Client: The target is a DUF4919 domain-containing protein from Parabacteroides: MARILTGVILFFITNTFTAFAQNEFMQIDYAEMERFVKDERIEYDLLLTRFEQGDPTLSKEEVAQIYYGFPFTNEYNSFALYMNIDKAYSKNDFATALPLIKQELKKNPLSLSLLIKAMTCSIALKDPDLQSYLENTSLRYQQIIQAILATGNGASTETAYKVICVSDEYEIIFKPLQAKSIQQQAILENKYDVFNVKLPTGKTKIFFDISISFRHLQQLQ

The starting binder is a nanobody, with both chains numbered sequentially: QVQLVESGGGLVQAGGSLRLSCAASGYTLLIHVMGWFRQAPGKEREGVAAMPVRYGIPLYADSVKGRFTISRDKGKNTVYLQMDSLKPEDTATYYCAAVGYPSDGDRVVHWGQGTQVTVSS

A model of the two together, with the target as the first chain:
């Protein structure tokens, strides 16, 4: 039964559309995202509410507004640590972990790491009352994955995947890209995180644009 | 397997200084952050300072800003906590923590054993 979790997660991930044609990548304008969140906060909050409710009718552009707009909210923390969640989760104490994850998802609703952990706990607990929650968190996880994958192919700085926190990089690398291992990692130009990885298709570099989380940390000084 | 070793704790008078160090050793871990936490008797463990390794931009709890400085040894998995202008309320066990990613796995958290800091009036 615990292995059903892996199968369900892999099924969602392997059925995702993982790449766009090079000339059709979704462009992210953080200045425009900032204006949207600050000048039209009610509209942003309505989008975020739809996302949290598991609305399958959100377009990838609407999901991108939610995800890439989030850094301009007071709730954003590019470097959140979930120490009590990680403690319970590492011991497979999912009954303790899930309530903590739910509480943290109210503060950080766009964390891929928290969403995948919520799915894992929901499957492992085998509680029929969690089925709706599992479906909700699975949809939200997939929606964010698809928005990030729409921003690039990861092959260069010009086509880098754009993420709002570095923990989301590992979700992209290991889930949709199905990397076997990370060989090396480096920061380039103080805004790109570059991974040498071993994919099923061979060794390659994957580029992430982390400039917004870098900007956020600089602003906290 | 990753090991975190703290040192530098001790007894100091109010207004004094201490420097803690934490060295990470063991197999490959892509360190995401190294930081310091503290726990006073009867209280929850709280974050004190963090060094997000990729950015090199330190973060501090409000209660220690301007008094404590976290720094990192370049190219090493070692962090330091310089604690100046110590107060009795800084008395606690100080723990080093590292959050990282194994080359083939999910996020992990490692804790050190803790080092006692006692600030007397």

Consultant: Every structure and outcome here comes from computation, not measurement.

Client: In the first round, does L30F/I57T on the binder leave predicted binding unchanged?

Consultant: No, predicted binding drops sharply, so the starting design stays as the reference, our best so far. In it, binder L30 in CDR1 rests on target I182, and binder I57 in CDR2 lies against target F214, L217, Q218 and Q221. Threonine is smaller and more polar, so it may cover that partly greasy patch poorly. The variant has no reliable modelled placement, though, and either edit could be responsible.

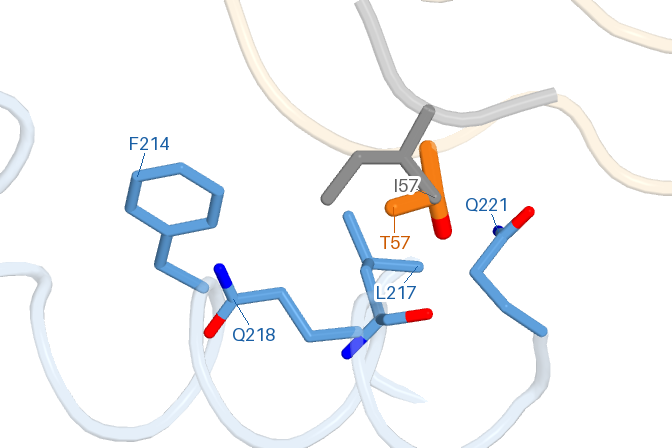
Binder edit I57T, with the old side chain gray, the new one orange, and target F214, L217, Q218 and Q221 blue. Here and below, any dashes link polar atoms that lie close in one sampled model; the text goes by what most predictions agree on, which may be fewer bonds.

Client: Is the L30M/R54Y variant predicted to bind more strongly than the reference?

Consultant: No, it is expected to be far weaker. Binder R54 in CDR2 forms salt bridges with target E169 and D193, hydrogen-bonds to Y170 and lies along Q185 and I187. Tyrosine cannot make those salt bridges, and methionine changes the shape offered to target I182. Without a trustworthy complex, the cause stays open.

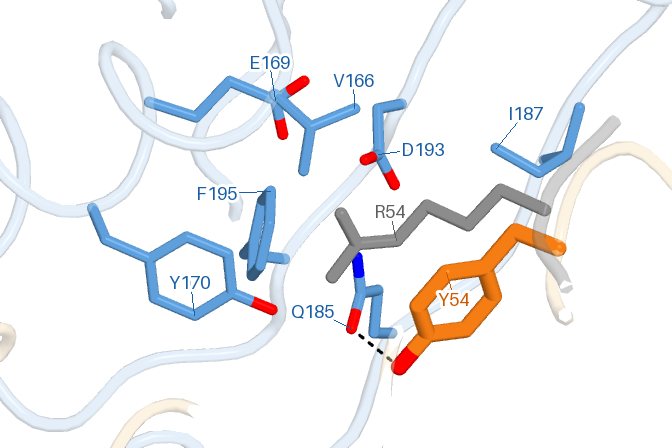
Binder edit R54Y, with target E169, Y170, Q185, I187 and D193.

Client: Tell me what R54I/Y101H does to predicted affinity for the target.

Consultant: It lowers it. Isoleucine lacks the reach of binder R54, and histidine offers a smaller, more polar ring where binder Y101 in CDR3 meets target Y170. Both reference residues touch Y170, so poorer coverage there is plausible, but the variant's own contacts are uncertain.

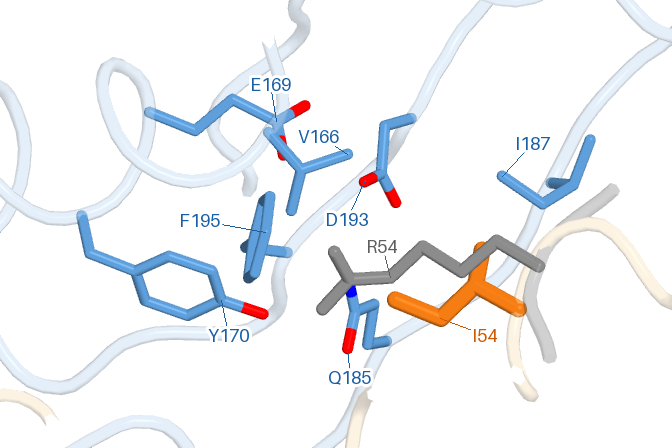
Binder edit R54I, with target V166, E169, Y170 and D193.

Client: Choose one predicted label for S103N/R107L: beneficial, detrimental, or neutral.

Consultant: Detrimental. In CDR3, binder S103 makes a backbone-to-backbone hydrogen bond with target I182, and binder R107 pairs its charge with target D86. Asparagine could in principle keep a backbone bond, whereas leucine cannot form a salt bridge. That casts suspicion on R107L, although the variant cannot be placed with confidence.

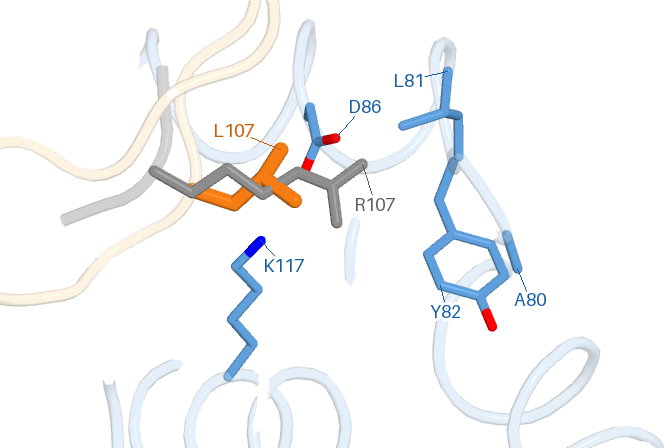
Binder edit R107L, with target A80, L81, Y82, D86 and K117.

Client: Does R54S/Y101F help or hurt in the predictions?

Consultant: It hurts badly, and no dependable binding arrangement emerges. Serine is probably too short to span the target surface that binder R54 covers, including Y170, Q185 and I187. Phenylalanine keeps the ring of binder Y101 but removes its hydroxyl. The two effects cannot be separated.

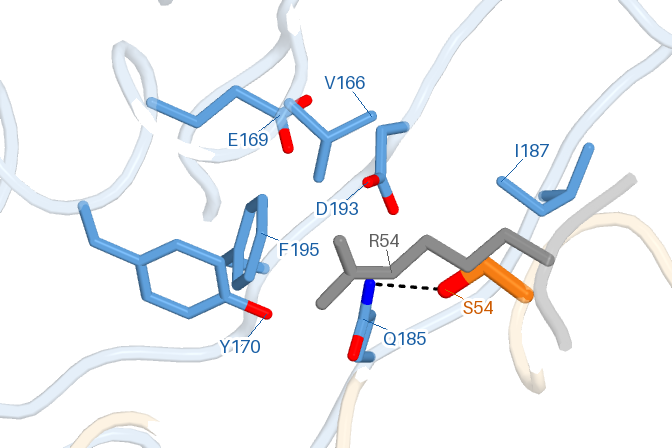
Binder edit R54S, with target Y170, Q185, I187 and D193.

Client: Does P102D/S103N leave predicted binding unchanged?

Consultant: No, predicted binding goes up, and this becomes the reference. Binder P102 has no steady contact and its replacement only grazes target F174, while binder N103 loses the backbone bond to target I182. The gains lie elsewhere: binder Y27 and Y101 hydrogen-bond to the backbones of target I182 and S167, respectively, and binder R54 reaches target V166, although binder V33 leaves target F79. The edited residues' contacts do not explain the improvement. Perhaps the pair lets CDR3 settle differently.

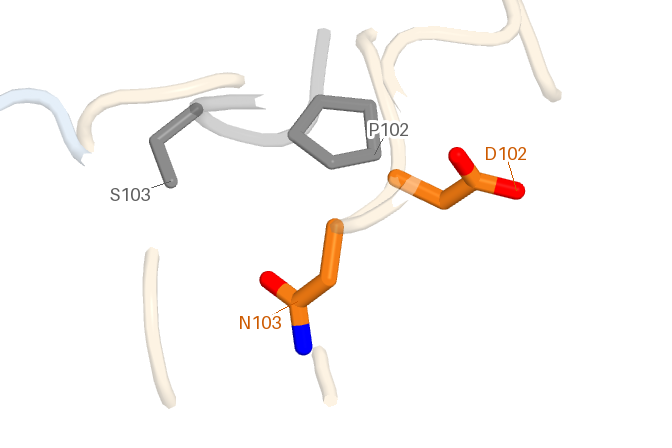
Binder edits P102D/S103N, with no target residue near enough to be drawn.

Client: Is the L30N/Y55E variant a stronger predicted binder than this reference?

Consultant: No, it is modelled as much weaker, with no convincing placement. Binder L30 touches target F174 and I182. Binder Y55 in CDR2 nestles among target V166, I210, F214 and L217 and hydrogen-bonds to S213. Glutamate would bring a charge into that mostly hydrophobic pocket, a likely penalty, though L30N may contribute too.

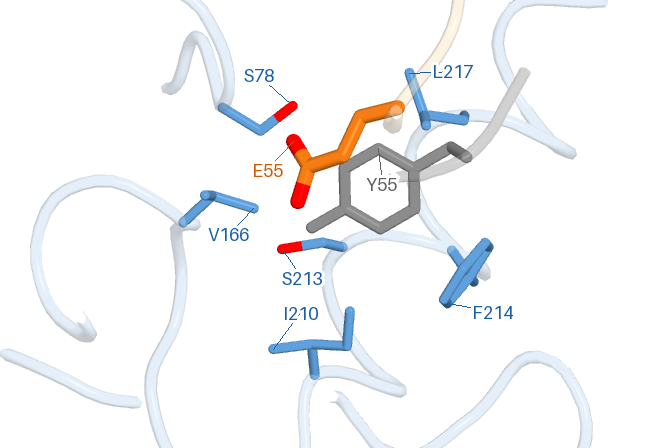
Binder edit Y55E, with target V166, I210, S213, F214 and L217.

Client: What does Y101L/R107N do to computed affinity?

Consultant: It lowers it greatly. In the current reference, binder Y101 hydrogen-bonds to target S167 and E171 and lies against Y170 and F174. Binder R107 bonds to the backbone of target A80 as well as pairing with D86. The variant's geometry is unresolved, but leucine's side chain cannot hydrogen-bond and asparagine is short and neutral, so both sets of polar contacts probably suffer.

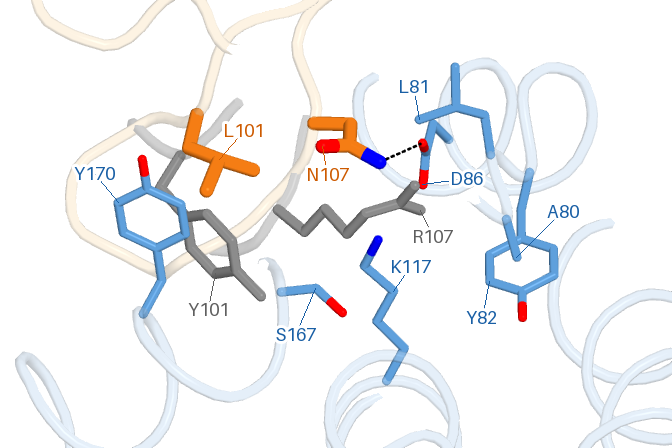
Binder edits Y101L/R107N, with target A80, D86, S167 and Y170.

Client: Which predicted label fits Y55E/Y101L: beneficial, detrimental, or neutral?

Consultant: Strongly detrimental. The binder gives up two tyrosines, one facing target I210, F214 and L217, the other facing target S167 and Y170. Each combines a broad ring with hydrogen bonding, which neither replacement is likely to match. No credible complex shows which loss matters more.

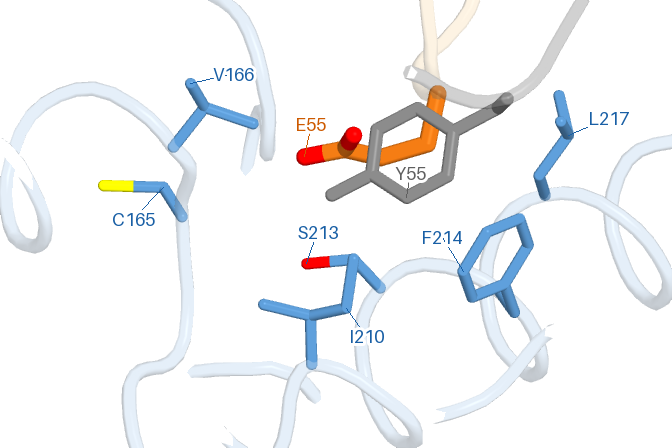
Binder edit Y55E, with target C165, V166, I210, F214 and L217.

Client: Is Y27F/Y55V expected to help or hurt?

Consultant: It hurts in the prediction. Binder Y27 in CDR1 bonds to the backbone of target I182, whereas phenylalanine, with no hydroxyl, makes no lasting contact. Binder V55 still touches target F214 and L217 but loses V166, I210 and S213, suggesting that it only partly fills the pocket. Binder Y101 also loses its bonds to target S167, and a regained salt bridge from binder R54 to target E169 apparently cannot compensate.

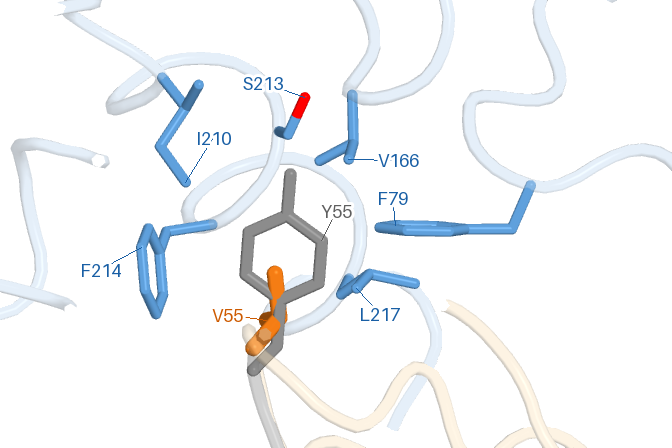
Binder edit Y55V, with target V166, I210, S213, F214 and L217.

Client: Does Y27I/Y55A leave modelled binding unchanged?

Consultant: No, modelled binding falls steeply. Isoleucine has no side-chain group to bond with the backbone of target I182, and alanine leaves just a methyl facing target F214 and L217. A larger loss than with valine fits the idea of an emptier pocket, but the partner edit differs and this variant's placement is unreliable.

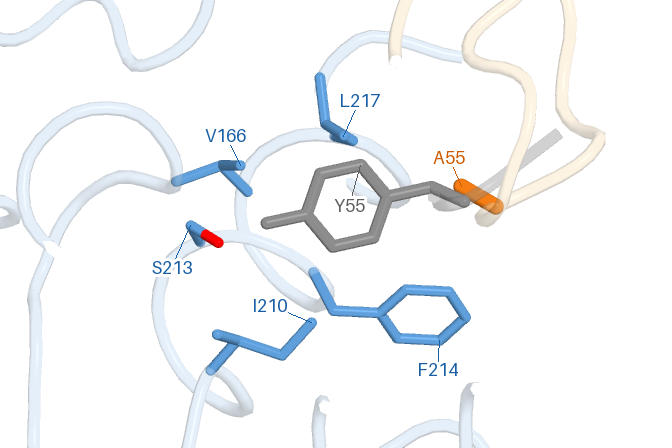
Binder edit Y55A, with target V166, I210, S213, F214 and L217.

Client: Is the R54Y/Y55W variant expected to bind more tightly than the reference?

Consultant: No, it is predicted to be far weaker. Binder R54 and Y55 cover adjoining target patches, around Y170 and D193 and around I210 and F214. Tryptophan may be too bulky for the second patch, or tyrosine may fit the first poorly. No well-defined complex is available to decide.

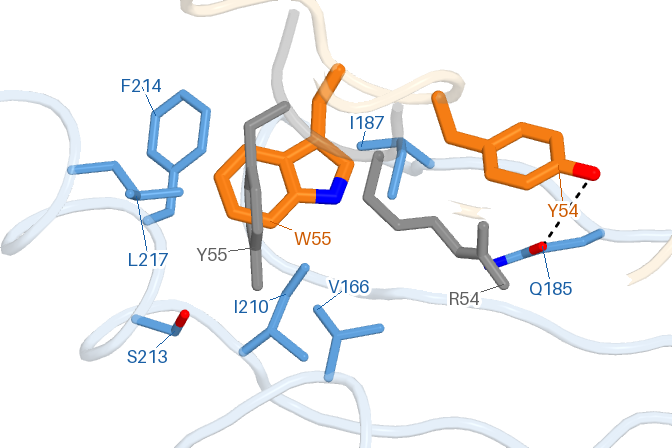
Binder edits R54Y/Y55W, with target V166, Q185, I187, I210 and F214.

Client: Tell me what L30N/P52F does to predicted affinity.

Consultant: It raises it, and both edits join the reference. Binder position 30 trades hydrophobic contact with target F174 and I182 for a hydrogen bond and close contact with Y170. In CDR2, binder P52 touches only target L217, while phenylalanine also reaches F79, plausibly a good match of hydrophobic rings. Binder L29 gains target Q184, although binder Y27 loses its backbone bond and binder R54 and Y55 leave target V166. Either edit could drive the gain, but asparagine is evidently acceptable here, which points to Y55E in the earlier L30N/Y55E loss.

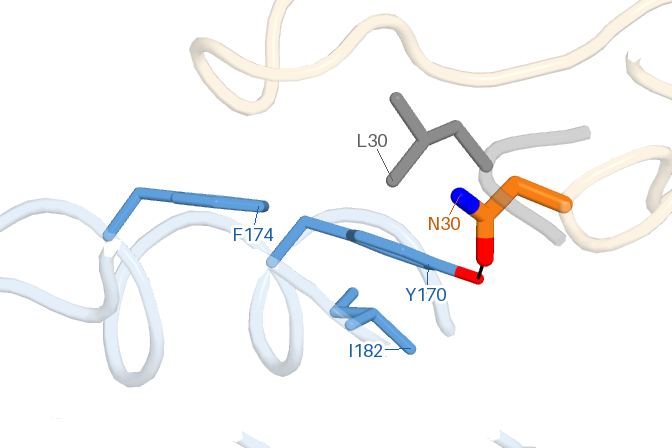
Binder edit L30N, with target Y170, F174 and I182.

Client: Choose a predicted label for L29Q/L59Y: beneficial, detrimental, or neutral.

Consultant: Detrimental. Binder L29 in CDR1 lies along the target strand at I182, Q183 and Q184, which glutamine merely brushes. In CDR2, binder L59 meets target F79, L220 and Q221, and tyrosine keeps F79 and L220 but loses Q221. Looser packing at either site could explain the decline. Binder R54 also stops packing against target Y170, though binder Y55 gains contacts with target V166 and D193.

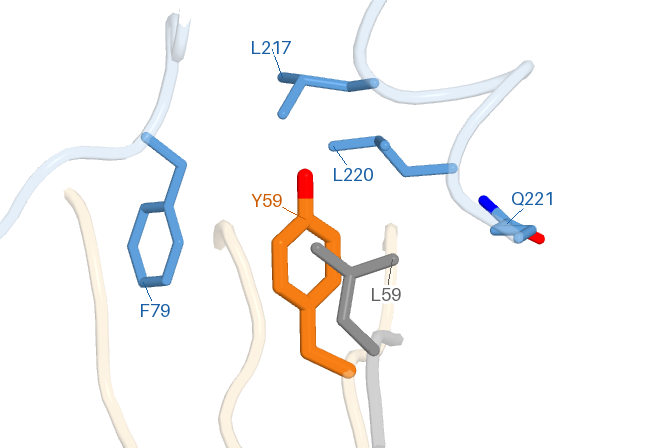
Binder edit L59Y, with target F79, L217, L220 and Q221.

Client: Does N30M/Y101L help or hurt predicted binding?

Consultant: It hurts severely. Binder N30 hydrogen-bonds to target Y170, and binder Y101 sits against target V166, S167 and Y170. The edits remove a polar partner and an aromatic neighbour of the same target tyrosine. That is a plausible cause, but the modelled complex is too uncertain to confirm it.

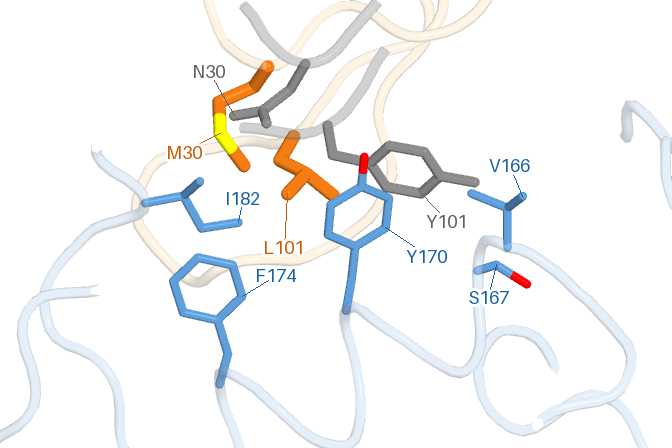
Binder edits N30M/Y101L, with target V166, S167, Y170, F174 and I182.

Client: Does R54W/P58A leave computed binding unchanged?

Consultant: No, computed binding goes up, making this the reference. Binder W54 gives up arginine's salt bridges and its hydrogen bond to target Y170. It still covers target Y170, Q185 and I187, and adds packing against V166, D193 and F195. Binder Y55 now hydrogen-bonds to target D193. Binder position 58 in CDR2 only skims target Q221 before and after, so tryptophan's broad ring is the likelier source of the gain, though removing proline could also alter the loop.

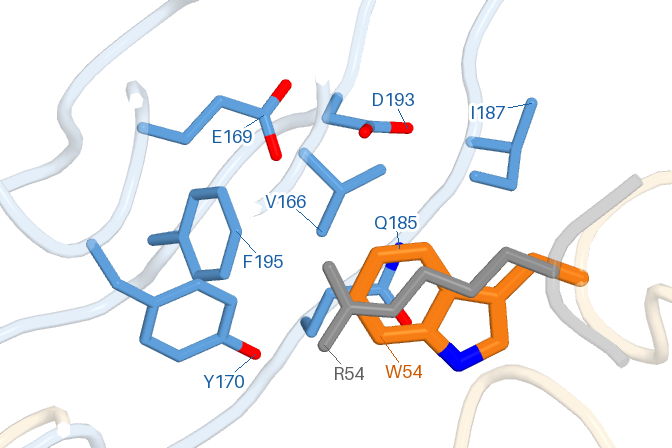
Binder edit R54W, with target V166, Y170, Q185, I187, D193 and F195.

Client: Is the W54R/R107L variant a stronger predicted binder than the reference?

Consultant: No, it is predicted to be weaker. Binder R54 recovers the salt bridge to target D193 and bonds to Q185, but lacks tryptophan's contacts with V166, Y170 and F195. Binder L107 keeps target L81 while losing the A80 backbone bond and D86 salt bridge. Binder N30 and Y55 lose their hydrogen bonds too, although binder H32 gains one to target Y170. Both edits plausibly cost something, and neither is kept.

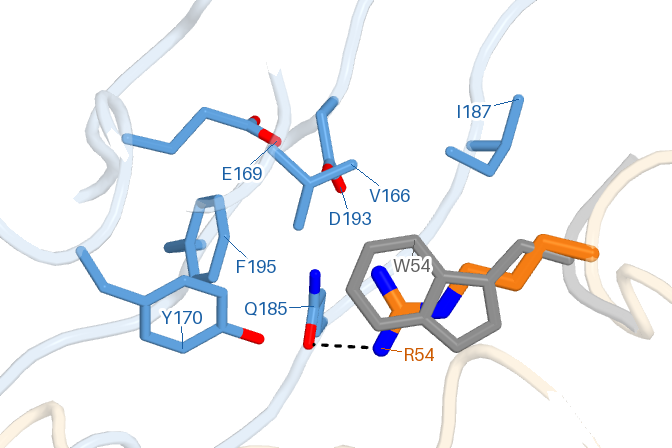
Binder edit W54R, with target V166, Y170, Q185, D193 and F195.

Client: Which design comes out best overall?

Consultant: The one carrying L30N/P52F/R54W/P58A/P102D/S103N. It is predicted to be far better than the start, with moderate confidence in its modelled interface.

Its sequence is: QVQLVESGGGLVQAGGSLRLSCAASGYTLNIHVMGWFRQAPGKEREGVAAMFVWYGIALYADSVKGRFTISRDKGKNTVYLQMDSLKPEDTATYYCAAVGYDNDGDRVVHWGQGTQVTVSS

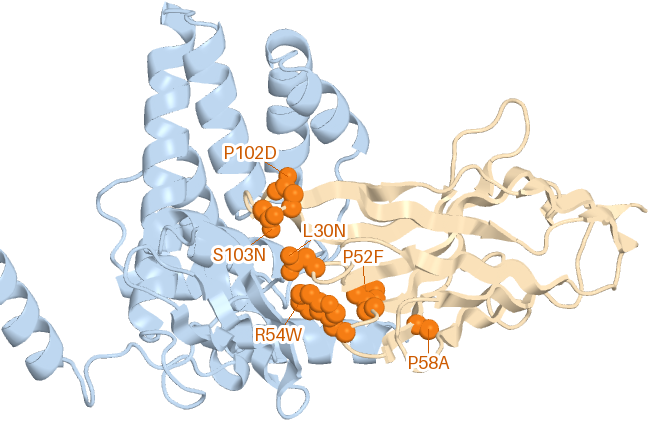
The whole final complex, with the target pale blue, the binder pale orange and side chains that differ from the start as orange spheres.

Client: What does this target want from a binder?

Consultant: The predictions favor a hydrophobic, aromatic CDR2. Binder F52, I57 and L59 cover target F79 and the helical surface around F214, L217 and L220. Binder W54 spreads over target V166, Y170, I187 and F195, while binder Y55 sets its ring against target I210 and F214 and bonds to D193.

Around that core, they favor binder L29 on the target strand at I182 to Q184, polar binder N30 and aromatic binder Y101 beside target Y170, and positively charged binder R107 opposite target D86. Binder D102 and N103 are favored as a pair, probably for an indirect effect.

The predictions argue against replacing binder Y55, Y101 or R107, since every variant that does so fares worse, although edits always come in pairs and individual blame is an inference. At binder position 54, a salt bridge appears dispensable, but variants with serine, isoleucine or tyrosine all lose ground. What the predictions favor there is a side chain that covers the patch broadly, as tryptophan does.